Target, a DUF1488 domain-containing protein from Bradyrhizobium: MFLTYAGRASATRRAQTQTAKRPARGTCNLIGLTMIDFPNHSRSYDRTRHAVRFWGHDSAIEASFFIDEDALKRLQPGTHSSESGFLIAFDSNRDLICAAAAKKYVRGSRGSYDLLAGDF

Starting binder, a 123-residue nanobody: EVQLLESGGGLVQPGGSLRLSCAASGFTLNDYNMSWVRQAPGKGPEWVSGIIEGTDNTYYADSVKGRFTISRDNSKNTLYLQMNSLRAEDTAVYYCARGSTGYSTSLLHGKYRGQGTLVTVSS

A model of the two together, with the target as the first chain:
Amino acid sequence: MFLTYAGRASATRRAQTQTAKRPARGTCNLIGLTMIDFPNHSRSYDRTRHAVRFWGHDSAIEASFFIDEDALKRLQPGTHSSESGFLIAFDSNRDLICAAAAKKYVRGSRGSYDLLAGDF
Amino acid sequence: EVQLLESGGGLVQPGGSLRLSCAASGFTLNDYNMSWVRQAPGKGPEWVSGIIEGTDNTYYADSVKGRFTISRDNSKNTLYLQMNSLRAEDTAVYYCARGSTGYSTSLLHGKYRGQGTLVTVSS
């Protein structure tokens, strides 16, 4: 299995664990292994998919991810049901969303990855 | 009919600069995520930089941040990579690559990448 190239990826661990939590309990953490990074901080609302699109990179692979509206509402209760509201919810929860995307990513898989409410 | 033609590579001393160009035909650059990907001799491919479809948003690998600048000139349908403060580890073949719409893709498997341009940084 390929590793992402160096650096930031090796510190994956969920950056959101900065509150000195123990490694996620009940979660198997592949210490020092991440296959995908999210240096592209852009995102766009896809009206047809009712989702926010974002991108990850693994070597030469550009992976396409979508997080649906229900997932965003779970992450941020009270989210306004509009394009701008969903983008705000995405931006406010980006680190958690990217961590979930990294868990779902499988090298060599074609197509896009859908993050649903059940992924959170 | 889709073509990407990279140019601007060459031999340069450490600390020097080069500007790579990628002339595109058969499609409109602005409609796709565009990337530079490099492959050093004997190593796997490495994504370097990208520019997002329909925007001026640019993104960089940590190894090149602050030294490289990607840009797009829509009137010339040409993508650029300005490389400053070059280091020996930047030696590679550089490819211009078109991303896909809506699904994951390998930027080097595509028939939508150029032939590459060699950059050699000799110490």

The site is a patch of target strands carrying R53, W55, H57 and E62 to S64, bordered by loop residues P39, N40, A60 and G111. The nanobody's CDR3 runs along target A60 to S64, making backbone hydrogen bonds. Its CDR2 meets target N40, R53 and W55, while its framework residues P45 and W47 cover target A60, P39 and H57. Numbering is sequential along each chain, with no antibody scheme. All structures and outcomes here are computed predictions, untested by experiment.

We begin with L107H in CDR3, where the leucine rests against target A60 and E62 and pairs its backbone with A60. The predicted effect on binding is unfavorable. No reliable pose emerges, and histidine may be too polar to replace the leucine's packing.

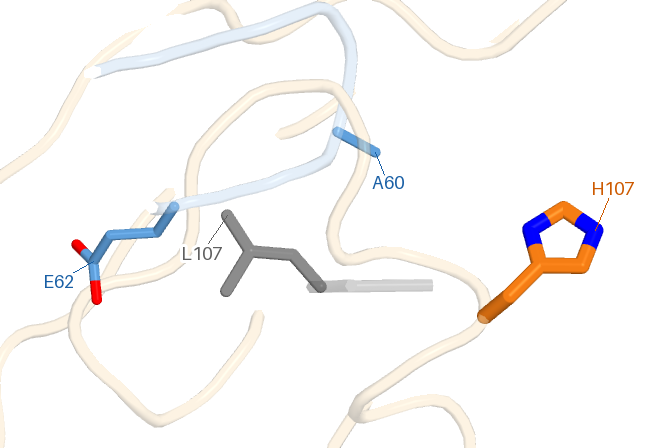
L107H overlaid on the earlier pose, with the old side chain gray, the new one orange, and target A60 and E62 blue. In every panel, a dashed line is a polar contact in that particular model; the text counts only contacts that most of the models share.

Y59T+L107Y changes that leucine again, along with a CDR2 tyrosine lying against target N40. We'd expect weaker binding than the starting design's. The binder cannot be placed with confidence, and either the lost ring at 59 or the added bulk at 107 could be responsible.

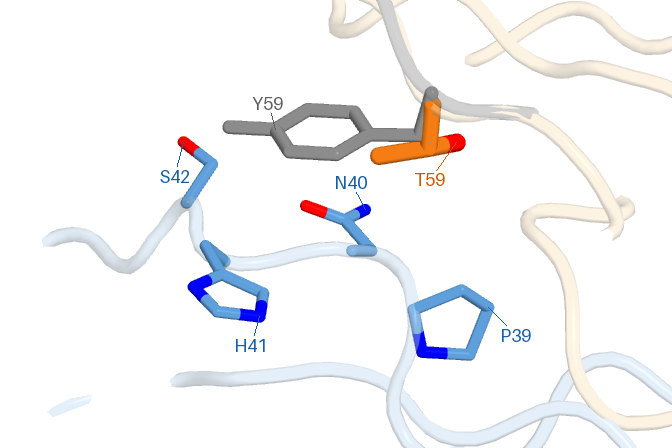
Y59T on the earlier pose, beside target P39, N40, H41 and S42.

S100F+S104T changes two CDR3 serines. S100 only grazes target R53 and E62, whereas S104 sits against target A63 and hydrogen-bonds to the backbone of S64 and G111. Engagement with the target likely fades. The pose is uncertain, but both replacements are larger and might crowd the loop.

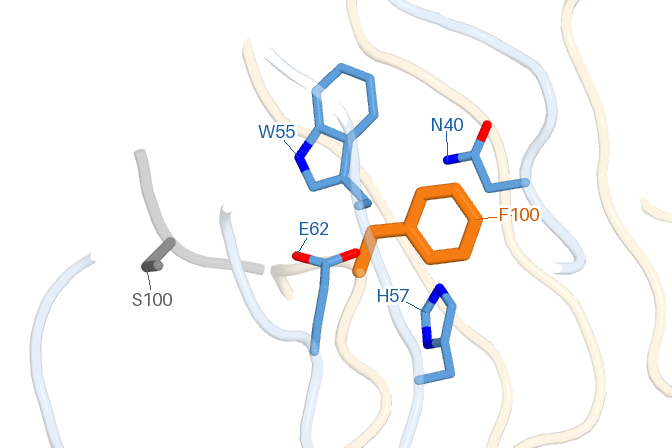
S100F on the earlier pose, near target N40, W55, H57 and E62.

S100M+T101I puts hydrophobic side chains at neighboring CDR3 positions that both brush target R53. According to the prediction, the binder becomes worse at holding the target. There is no dependable pose, though greasy groups may be a poor match for this charged patch.

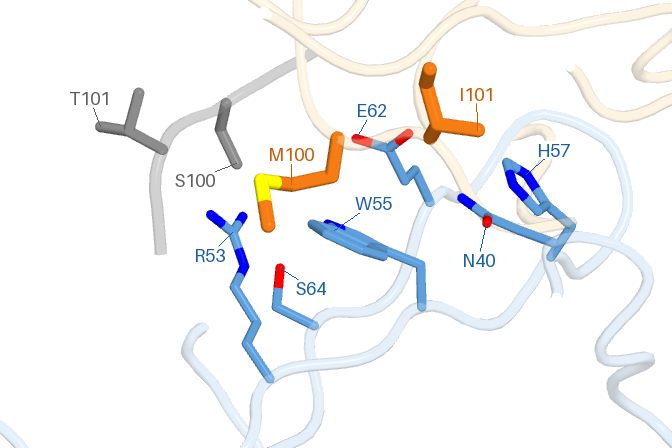
S100M+T101I on the earlier pose, with target residues including R53, W55 and E62.

N33D makes an acid of a CDR1 asparagine lightly touching target W55 and E62. This change impairs predicted binding and leaves the pose unresolved. Repulsion between the new carboxylate and target E62 is a plausible cause.

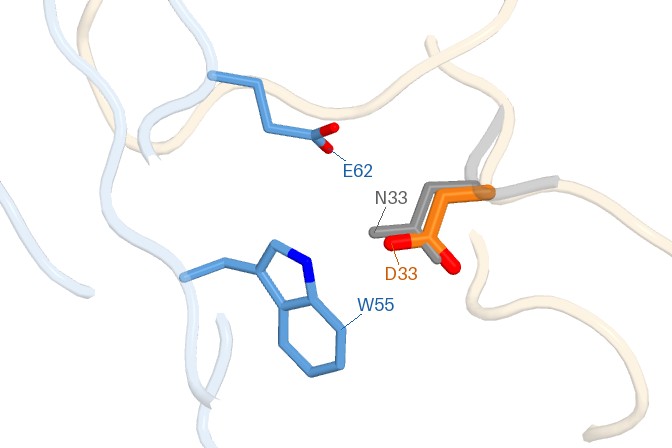
N33D on the earlier pose, next to target W55 and E62.

I52R+S104I replaces the CDR2 isoleucine resting on target W55 and the serine bonded to target S64 and G111. The computed effect is unfavorable, with no convincing placement. Isoleucine cannot make the serine's side-chain hydrogen bonds, but the arginine could also be to blame.

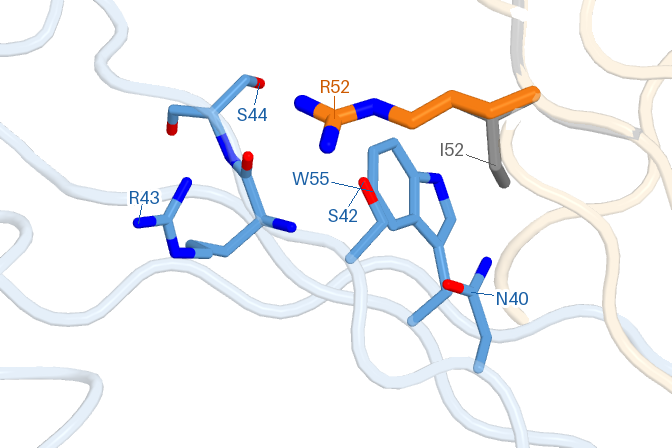
I52R on the earlier pose, among target N40, S42, R43, S44 and W55.

S100G+L107I removes a side chain skimming target R53 and E62, and moves the branch point of the one lying on target A60 and E62. Binding is expected to fall below the starting design's. Without a trustworthy pose, we can only guess that glycine's flexibility or isoleucine's branching disturbs CDR3.

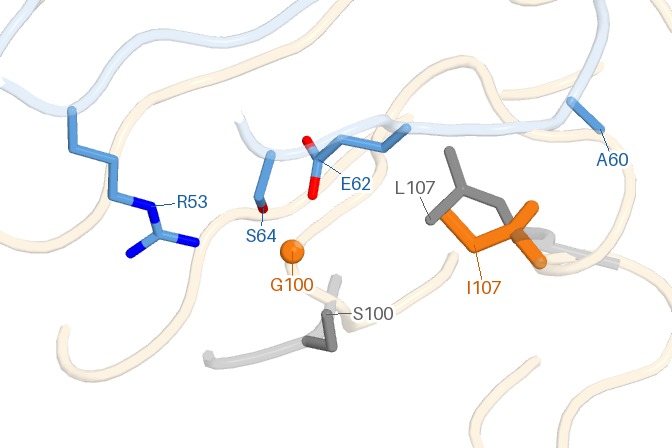
S100G+L107I on the earlier pose, with target R53, A60, E62 and S64.

Y59T now comes alone, taking away the ring that lies against target N40. The binder's hold likely weakens, and its position is again uncertain. This change is thus enough to hurt without L107Y, perhaps because threonine cannot reach as far.

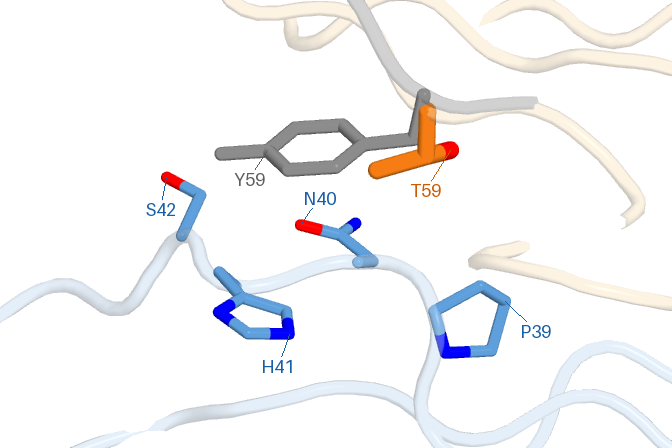
Y59T alone on the earlier pose, beside target P39 to S42.

I52Y+T101D changes the isoleucine on target W55 and the threonine at the edge of target R53. The prediction makes this binder far better at holding the target, and it becomes the best design so far. The pose shifts: binder Y52 contacts target S42 as well as W55, and binder Y59 gains a hydrogen bond to target N40. Binder D101 still only grazes target R53, although their opposite charges may help. Both changes carry forward, and we cannot separate their contributions.

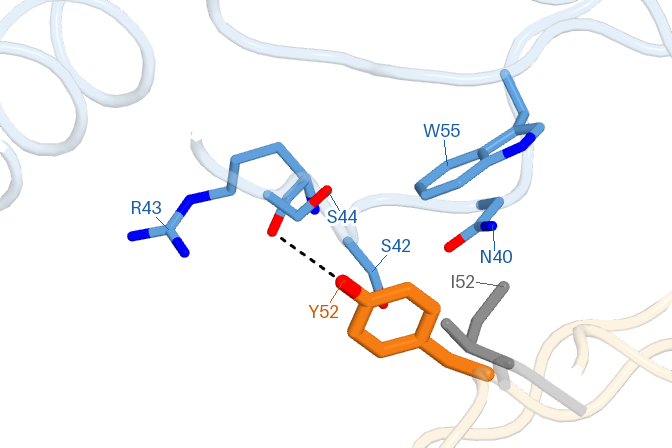
I52Y with target N40, S42, R43, S44 and W55.

On that background, S104Q lengthens the serine that sits against target A63 and bonds to the backbone of S64 and G111. This one is worth a look because it impairs modelled binding while making new contacts. The glutamine touches target I61 and hydrogen-bonds to target Y113 and the S109 backbone. However, the serine's bonds disappear, as does the bond from binder Y103's backbone to target S64. A small hydroxyl side chain probably keeps CDR3 seated, consistent with the earlier threonine and isoleucine variants.

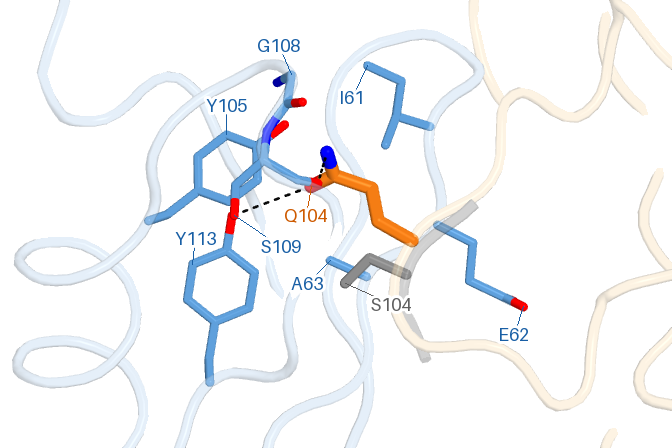
S104Q with target residues including I61, A63, S109 and Y113.

N33H puts a ring where the asparagine now lightly touches target N40, W55 and E62. The predicted effect is strongly unfavorable. No pose is reliable enough to interpret, but together with N33D this suggests a position sensitive to both size and charge.

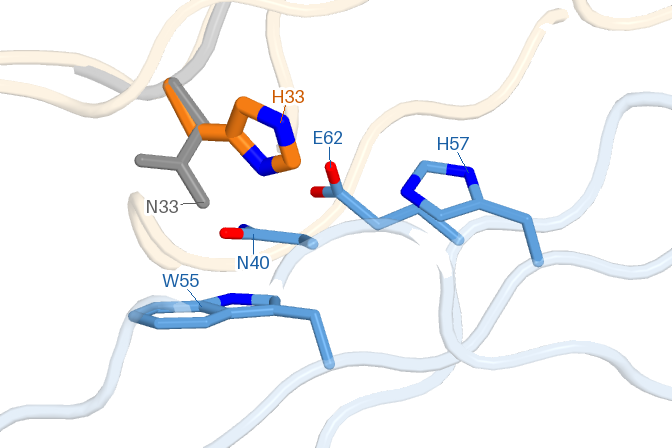
N33H on the earlier pose, near target N40, W55, H57 and E62.

N57K+Y59N alters CDR2, where N57 skims target S42 and Y59 lies across target P39 and N40, hydrogen-bonding to the latter. We'd expect much weaker binding than for the best design so far. The binder moves, bringing its K57 against target G108 and bonding its N59 to the backbone of target E62. Binder W47 and Y103 lose their backbone bonds to target S59 and S64, and binder Y52 leaves target W55. Given Y59T, losing the tyrosine is a likely contributor, although the lysine's part is unknown.

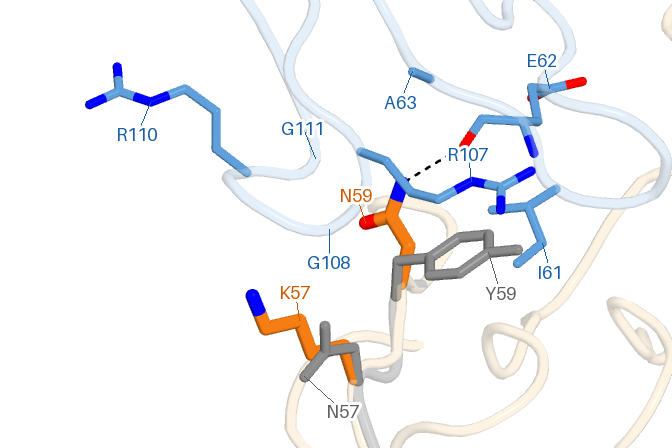
N57K+Y59N, with the old binder laid onto the new pose near target I61, E62, A63 and G108.

Y52P swaps the tyrosine covering target S42 and W55 for proline. Engagement likely intensifies, making this the best design so far. The proline nestles against target N40 and S42. The backbone bond to target S59 passes from binder W47 to P45, and binder L108 leaves target A60. An aromatic ring at 52 is evidently dispensable, and a compact, rigid residue may fit CDR2 more closely to this target loop.

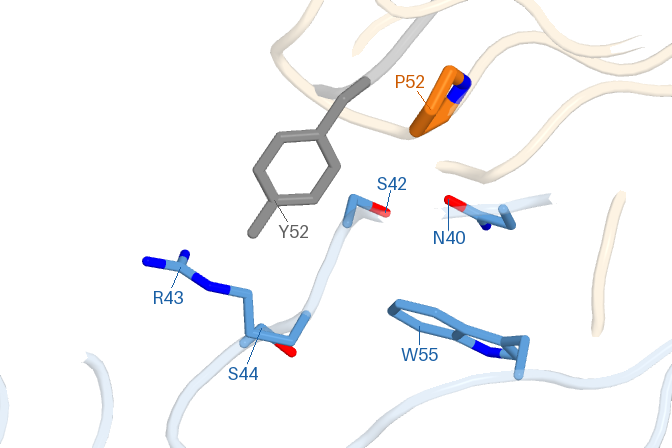
Y52P with target N40, S42, R43, S44 and W55.

G102D adds an acid at a CDR3 glycine that makes only glancing contact with target R53, S64, F66 and S112. According to the prediction, the binder holds the target better, and the change is kept. The aspartate forms a salt bridge with target R49, and the backbone of binder D101 gains a hydrogen bond to target R53. Matching these arginines with an acidic loop plausibly explains the gain.

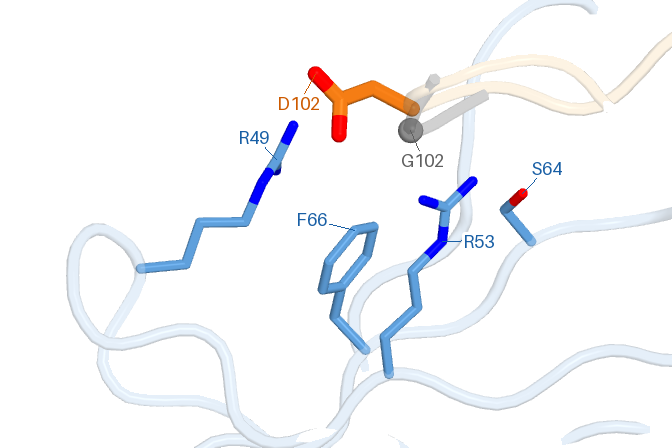
G102D with target R49, R53, S64 and F66.

N33H+G110S changes the asparagine, which now rests on target W55 and hydrogen-bonds to target E62, and a CDR3 glycine with no persistent target contact. The pair sharply impairs predicted binding. Histidine keeps touching W55 but loses the E62 bond, and the pose shifts. Binder W47 picks up target N40, and binder Y59 meets target H41 and S42. Meanwhile binder P52 leaves target N40 and S42, and binder P45 loses its bond to target S59. Histidine is the likelier culprit, since it also hurts alone.

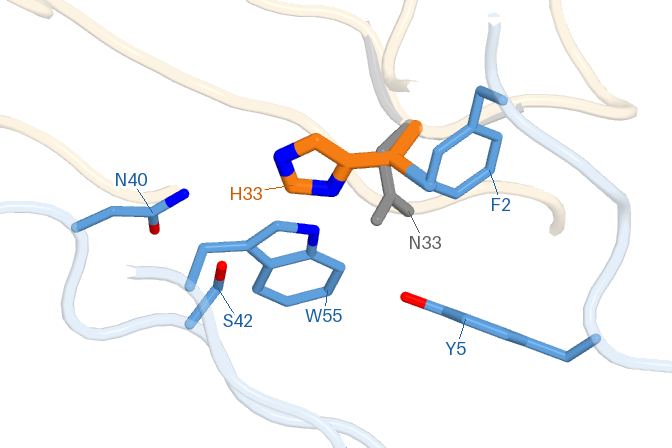
N33H, with the old binder laid onto the new pose near target F2, Y5, N40, S42 and W55.

The best design overall carries I52P+T101D+G102D and is predicted to bind far better than the start: EVQLLESGGGLVQPGGSLRLSCAASGFTLNDYNMSWVRQAPGKGPEWVSGIPEGTDNTYYADSVKGRFTISRDNSKNTLYLQMNSLRAEDTAVYYCARGSDDYSTSLLHGKYRGQGTLVTVSS

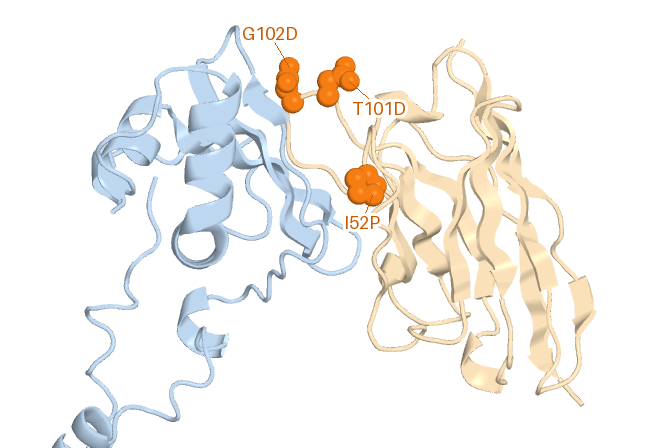
The final complex, with the target pale blue, the binder pale orange, and the side chains changed by I52P+T101D+G102D as orange spheres.

The predictions favor a binder whose CDR3 follows target A60 to S64, held by backbone hydrogen bonds from binder Y103, T105 and L107. Within that stretch, they favor keeping leucine at 107 and serine at 104, where the hydroxyl reaches the target's backbone. Just before it, aspartate at binder 102 suits target R49. Aspartate at 101 also appears compatible, though its own benefit is never isolated.

Elsewhere on the binder, they favor asparagine at 33 against target W55 and E62, proline at 52 against target N40 and S42, and tyrosine at 59 across target P39 and N40. Binder P45, W47 and E53 complete the modelled interface but are never varied. The clearest things to avoid are aspartate or histidine at 33, a short side chain at 59, glutamine at 104 and histidine at 107. Bulky hydrophobic residues at 100 and 101 also look unpromising, although that evidence comes only from paired changes.